A nanobody against streptogramin A acetyltransferase

The binder covers a patch of short strands and loops on the bacterial enzyme streptogramin A acetyltransferase, where isoleucines and a tyrosine lie among glycines, lysines and aspartates. It is a 123-residue nanobody, numbered sequentially rather than by an antibody scheme. All structures and changes in binding here come from prediction, not measurement.

Target sequence: MAVFLVRMNGLIKKIFKKKEIKEVTTEPPFFTKDVYNNLPYIIGDYTYGKPIVLHWGEKANLYIGKFCSIADNVTIFLGGNHRTDWVSTYPFNVLTDFFPEAGEITGHPSTKGDVIIGNDVWIGHGATILSGVKIGDGAVVGAGAVVTKDVLPYEIVAGNPAKHIKMRFNEEQVSKLLDIKWWDWPVDKIKLNVFLLTSSNLENFIENHTQCNSE

Starting nanobody: QVQLVESGGGLAKPGGSLRLSCVATGTFDELGPMGWYRQAPGKDRELVAEISKGGNTNYADSVKGRFTISRDDAKNAVYLQMSDLKSEDTAVYYCNIIEIKRIENGFSWTTYWGQGTRVTVSS

Predicted starting complex, target first:
Amino acid sequence: MAVFLVRMNGLIKKIFKKKEIKEVTTEPPFFTKDVYNNLPYIIGDYTYGKPIVLHWGEKANLYIGKFCSIADNVTIFLGGNHRTDWVSTYPFNVLTDFFPEAGEITGHPSTKGDVIIGNDVWIGHGATILSGVKIGDGAVVGAGAVVTKDVLPYEIVAGNPAKHIKMRFNEEQVSKLLDIKWWDWPVDKIKLNVFLLTSSNLENFIENHTQCNSE
Amino acid sequence: QVQLVESGGGLAKPGGSLRLSCVATGTFDELGPMGWYRQAPGKDRELVAEISKGGNTNYADSVKGRFTISRDDAKNAVYLQMSDLKSEDTAVYYCNIIEIKRIENGFSWTTYWGQGTRVTVSS
Repeated sequence: MAVFLVRMNGLIKKIFKKKEIKEVTTEPPFFTKDVYNNLPYIIGDYTYGKPIVLHWGEKANLYIGKFCSIADNVTIFLGGNHRTDWVSTYPFNVLTDFFPEAGEITGHPSTKGDVIIGNDVWIGHGATILSGVKIGDGAVVGAGAVVTKDVLPYEIVAGNPAKHIKMRFNEEQVSKLLDIKWWDWPVDKIKLNVFLLTSSNLENFIENHTQCNSE
Repeated sequence: QVQLVESGGGLAKPGGSLRLSCVATGTFDELGPMGWYRQAPGKDRELVAEISKGGNTNYADSVKGRFTISRDDAKNAVYLQMSDLKSEDTAVYYCNIIEIKRIENGFSWTTYWGQGTRVTVSS
């Protein structure tokens, strides 16, 4: 616990008060779907976080699944791509107040398409998601990562540009979790299983919820 | 469930052309992004091209200007027109289609993969 100390009458106590661990607040709107209720984004239940979503009219969509944990300062781009294959990257056709000669030019800025984030995804503090990226169920995006390509289900990526770090689980386990899809269960079933969901008992969880062939 | 039926692969000469087709059949809600991936022997699967519901496209650098992706939503199909083929394009090509299901308070999405169609470019 690092604390910056300033020696003044009473100031040290105020600084320590400001450095105390804050309680998690769930005051409405807390869930991401409620924060963005009036926007055309499709956001699943129980996802929390307030990502900054940037676009300039490119018409790309944003889809975020259920039970995602989106940390502070996450930015999601739905567009804003400048043309690096044109002579200039400058958006003359957007700035027609200054460059009316460009008023009929189209195709700049652009987008690489929709951003689609699955279920049970953790997006770390300060991460950036570029347009057209798909992030699979159960994936993890490290803090400060710049995600320029799709992320596999249950893959961990980090860095700028984000690169593969590891899979959370082996291929068989991932396949079974994707069949189970616990995030789609009725909420009462999820509540009954929270002790397994919040544990390292993956094989027990899989065994209890894998399709059974017994008669 | 969505089943993907791929066609159009085969043998081509360098500089030649092929057109890959992938048709989604079965029971599904909404088809979102569609795309083509490829896997050469001993290599990881890589993105070749993708196209969003709104028609925005994204291409791997190695195929820009040679390949064109398109979709036909009435037929639930995605196509890859491959031109100026090179030996480096030899791979198994996989169709990828994402189904988006709207649910009461959100959505879910599922990725479907085709079985693969082989493209061989040889002199």

Each variant is made from, and compared with, the best design so far, called the template. Replacements are always in the binder.

F107L changes a CDR3 phenylalanine that rests against the target's I42, Y63, I64 and G65. In simulations of the complex, the variant is predicted to bind less favorably than the template. It has no reliable pose. Leucine is also hydrophobic, but probably cannot cover this patch as a broad, flat ring does.

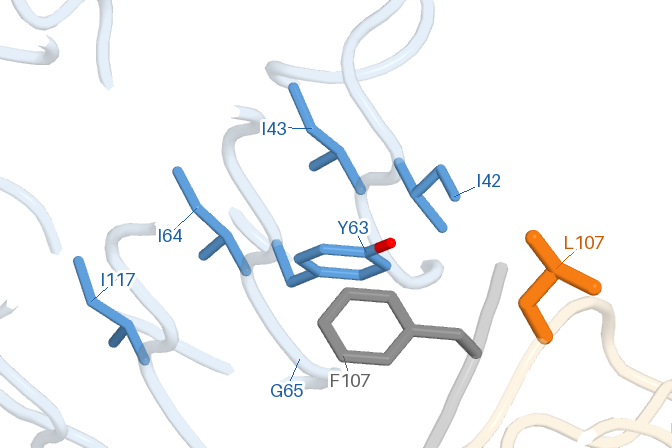
F107L beside the target's I42, Y63, I64 and G65, with the old side chain gray, the new one orange and target residues blue. These views use one predicted model apiece and draw its polar contacts as dashes; the text goes by what most predictions agree on, which may be fewer bonds.

T110S trims a CDR3 threonine that hydrogen-bonds to the target's K181. Binding holds steady, per the model, and T110 stays. Serine makes no lasting contact, and the binder's W109 loses touch with the target's I135, so neither interaction appears essential.

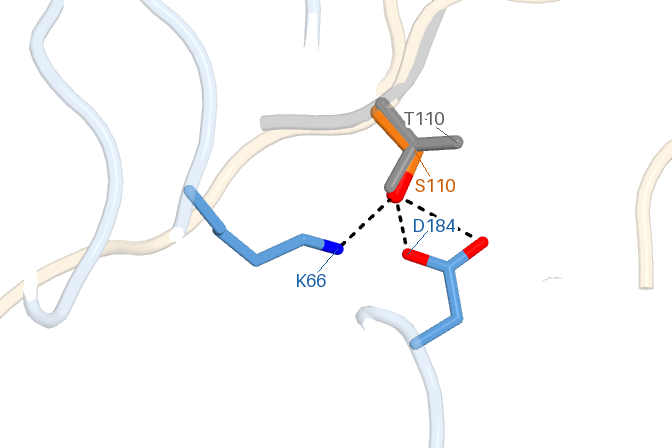
T110S near the target's K66 and D184, with the old binder overlaid on the new pose.

E50D/S52P/R102K/F107Y alters two CDR2 and two CDR3 residues. E50 forms a salt bridge with the target's K134, S52 grazes G113 and D114, R102 lies against I42, and F107 covers the patch around Y63. The variant is rejected, as it is predicted to bind far worse. Its placement is uncertain. A shortened acid, a rigid proline or an added ring hydroxyl could each hurt, but their effects cannot be separated.

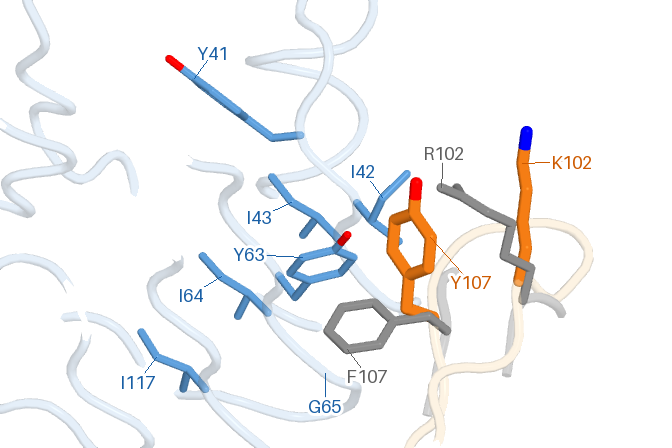
F107Y and R102K near the target's I42, Y63 and G65, with the variant overlaid on the template's pose.

G106I adds a branched side chain where CDR3 only brushes the target's G44. The variant is expected to bind less favorably than the template. The model cannot place it with confidence, perhaps because the loop passes too close to the target for isoleucine to fit.

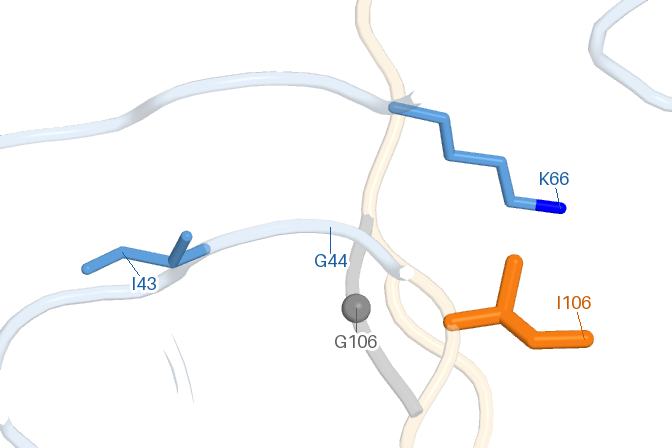
G106I near the target's I43, G44 and K66, with the variant overlaid on the template's pose.

S52E puts an acid in place of the CDR2 serine that skims the target's G113 and D114. Modelled binding falls. No dependable pose emerges; the longer side chain may be crowded, and its charge may be unwelcome beside D114.

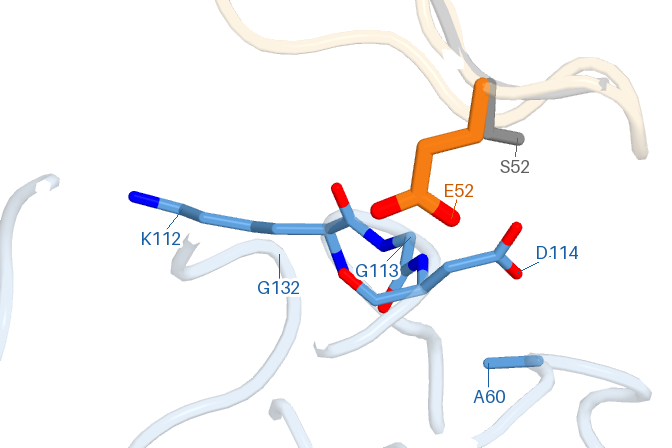
S52E near the target's K112, G113 and D114, with the variant overlaid on the template's pose.

N58L exchanges a CDR2 asparagine lying against the target's K112 for a similarly sized hydrophobic residue. This one is set aside, with weaker predicted binding. The pose is uncertain, though a polar amide plausibly suits the surroundings of a lysine better.

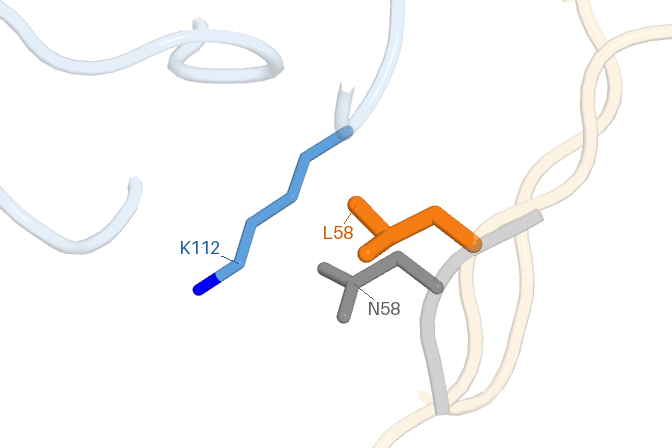
N58L beside the target's K112.

S108R lengthens a CDR3 serine that scarcely reaches the target's D184. The variant is predicted to bind more favorably, and it becomes the template. Arginine forms a salt bridge with this helix aspartate, the likely source of the gain. The binder's N105 also picks up a hydrogen bond to the target's D45, while T110 loses its bond to K181.

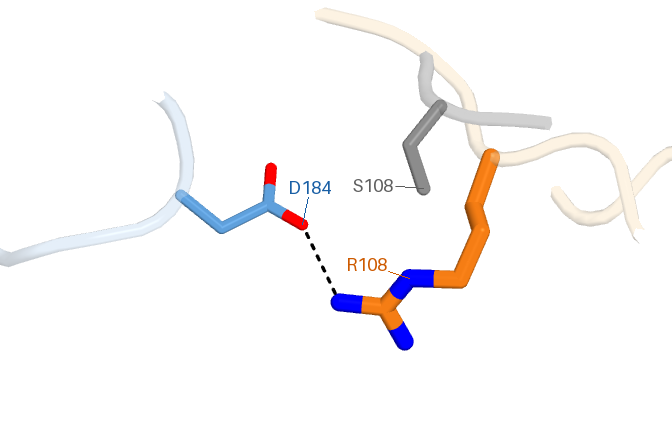
S108R beside the target's D184.

N105Q extends a CDR3 asparagine that rests on the target's D45 and hydrogen-bonds to it, both backbone to backbone and through a second link. Predicted binding stays about level, so N105 remains. Glutamine keeps the backbone bond, loses the other and reaches the target's K66. The backbone pairing may matter more than the length of the amide.

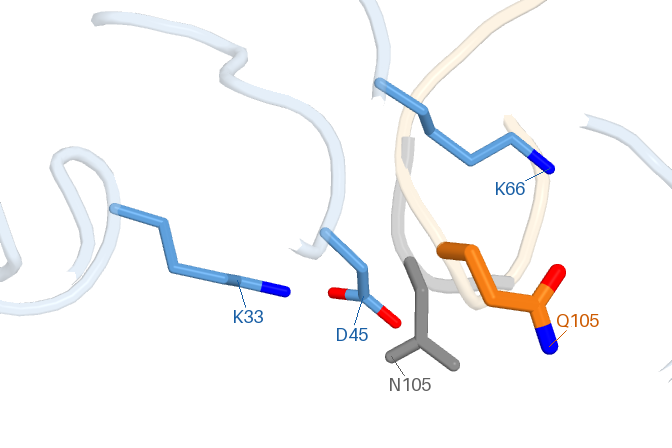
N105Q among the target's K33, D45 and K66.

R108F swaps the arginine paired with the target's D184 for an aromatic ring. The variant is discarded, as it is expected to bind far worse. Phenylalanine still touches D184 but cannot form a salt bridge, and a nonpolar ring probably shields the carboxylate from water without offering anything in return.

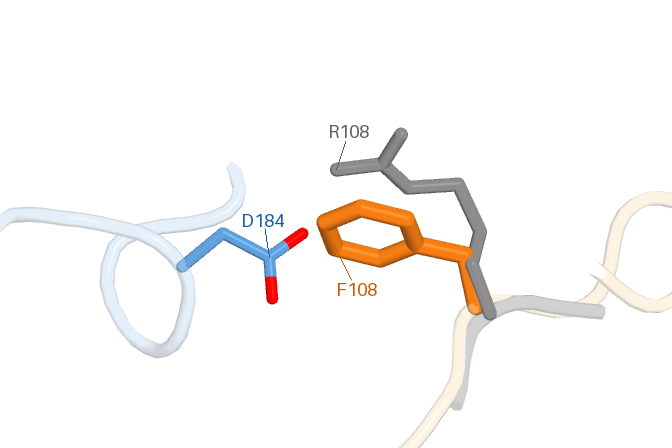
R108F beside the target's D184.

S52K brings a positive charge to the serine at the edge of the target's G113 and D114. The variant is computed to bind far less favorably than the template. It finds no convincing pose. Since both glutamate and lysine lose here, limited room is a likelier explanation than charge alone.

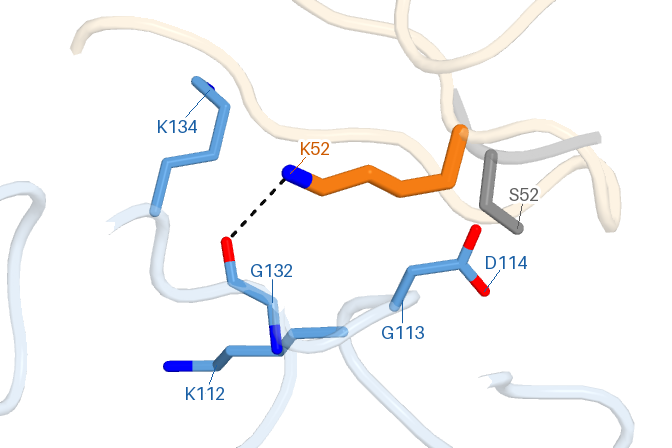
S52K near the target's K112, G113, D114 and K134.

G32L adds a side chain to a CDR1 glycine with no lasting target contact. Binding rises, per the model, and the variant becomes the template. Leucine settles against the target's Y63, probably extending the hydrophobic contact that the binder's I100 and F107 make there. The gain comes despite the binder's P33 leaving K134 and N105 losing its second bond to D45.

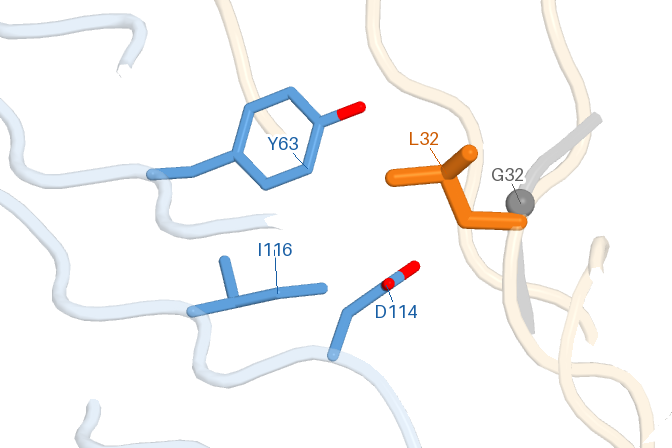
G32L near the target's Y63, D114 and I116.

G106A adds just a methyl group to the glycine that skirts the target's I42, I43 and G44. It is not kept, since predicted binding is worse. Alanine touches the target's K66, but the binder's N105 loses its backbone bond to D45. Together with G106I, this suggests that the loop needs glycine's small size or backbone freedom.

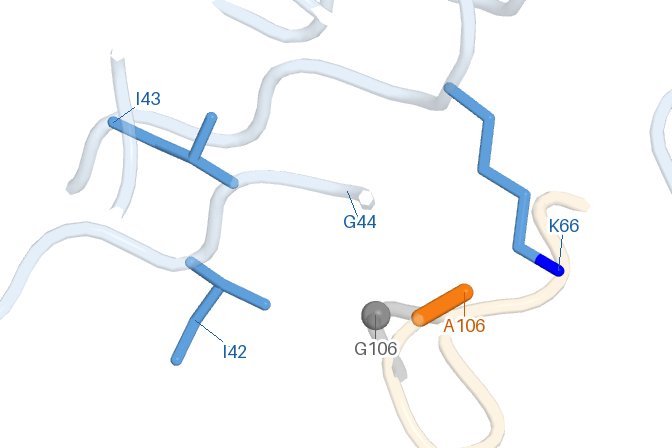
G106A near the target's I42, I43, G44 and K66.

R102I replaces the CDR3 arginine that leans on the target's I42. The variant is expected to bind more favorably, making it the new template. Isoleucine touches the same residue, so the contacts alone do not explain the gain. A compact hydrocarbon may simply suit I42 better than a flexible, charged chain.

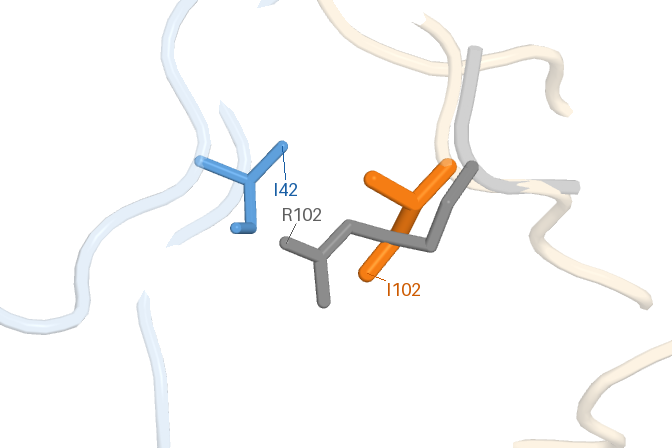
R102I beside the target's I42.

G54F/I98V/E104P/G106L spans CDR2 and CDR3. In the template, G54 is in faint contact with the target's K59, I98 rests on K134, E104 grazes K33, and G106 runs past I42 to G44. Computed binding drops sharply. F54 meets K59, V98 keeps K134, P104 has no stable partner, and L106 touches K66. The binder's R108, whose salt bridge to D184 has lapsed in the template, regains it, but N105 comes away from D45. That echoes G106A and makes G106L a suspect, though no replacement is isolated.

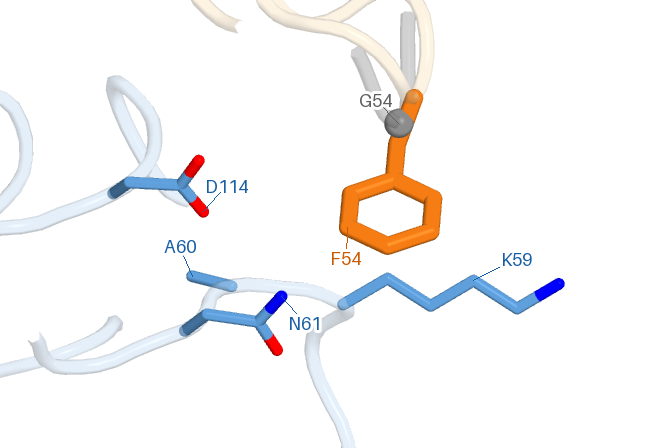
G54F near the target's K59, A60, N61 and D114.

N58D/G106S/F107K/R108F changes the asparagine on the target's K112 and three consecutive CDR3 residues. G106 borders I42 to G44, F107 covers the Y63 patch and now I116 too, and R108 has no persistent contact in this template. The variant is dropped, with far worse predicted binding. No trustworthy pose results. Lysine seems ill suited to a hydrophobic patch, but all four positions have lost ground when changed singly, so the blame may be shared.

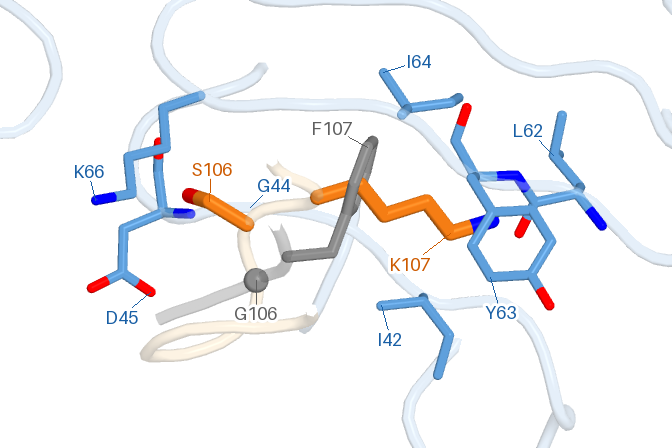
F107K and G106S near the target's I42, G44, D45 and Y63, with the variant overlaid on the template's pose.

L31I/G54A/I98L/E104K touches all three CDRs. L31 has no regular target partner, G54 only just meets the target's K59, I98 lies on K134, and E104 brushes K33. The variant is predicted to bind more favorably than the template, and all four replacements are kept. A54 now rests on K59 and L98 reaches I116 as well as K134, while I31 and K104 remain at most marginal contacts. Elsewhere in the binder, R108 recovers its salt bridge to D184, W109 gains packing and a hydrogen bond with D137 but leaves K134, and P33 leaves I116. A closer fit may explain the gain, but no single replacement can be credited.

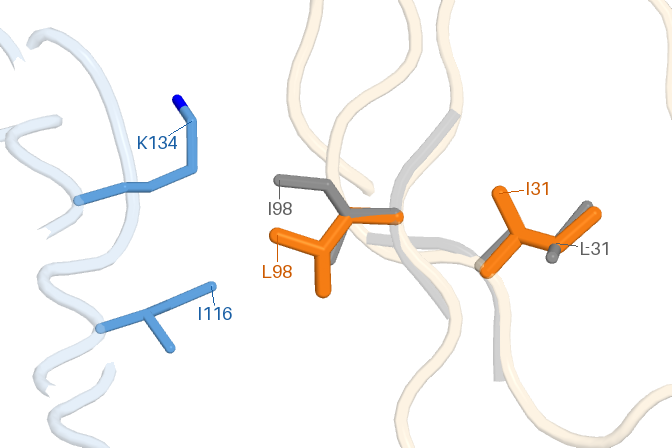
I98L and L31I, shown with the target's I116 and K134.

The best design overall carries L31I/G32L/G54A/I98L/R102I/E104K/S108R. It is predicted to bind far better than the starting nanobody, and its modelled interface is confident.

Final nanobody: QVQLVESGGGLAKPGGSLRLSCVATGTFDEILPMGWYRQAPGKDRELVAEISKAGNTNYADSVKGRFTISRDDAKNAVYLQMSDLKSEDTAVYYCNILEIKIIKNGFRWTTYWGQGTRVTVSS

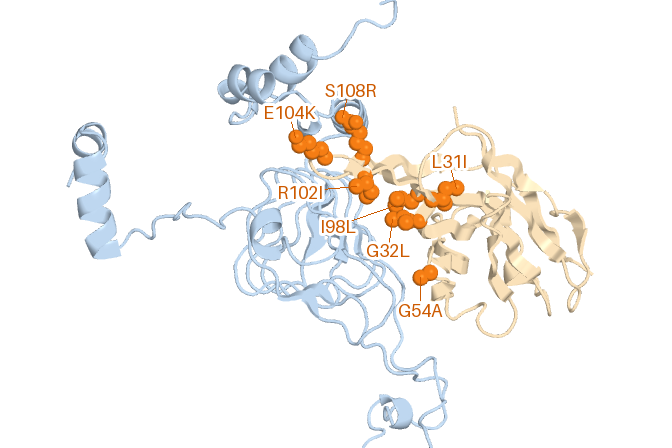
The whole final complex, with the target pale blue, the binder pale orange and side chains that differ from the start as orange spheres.

The predictions favor a binder that covers the target's I42, Y63 and I116 with hydrophobic side chains: phenylalanine at 107, leucine at 32 and isoleucine at 102. The binder's L98, I100 and W109 complete this surface, with W109 extending to the target's I135, G136 and D137, although none of the three is tested alone.

Around that core, the predictions favor arginine at 108 facing the target's D184, and glycine at 106, which appears to preserve the backbone bond from residue 105 to D45. In CDR2 they favor a small serine at 52 and asparagine at 58, while E50 retains its salt bridge to the target's K134. Position 105 tolerates glutamine and 110 tolerates serine. The things to avoid are a side chain at 106, long charged residues at 52, leucine at 58, loss of the ring at 107, and a nonpolar ring against the target's D184.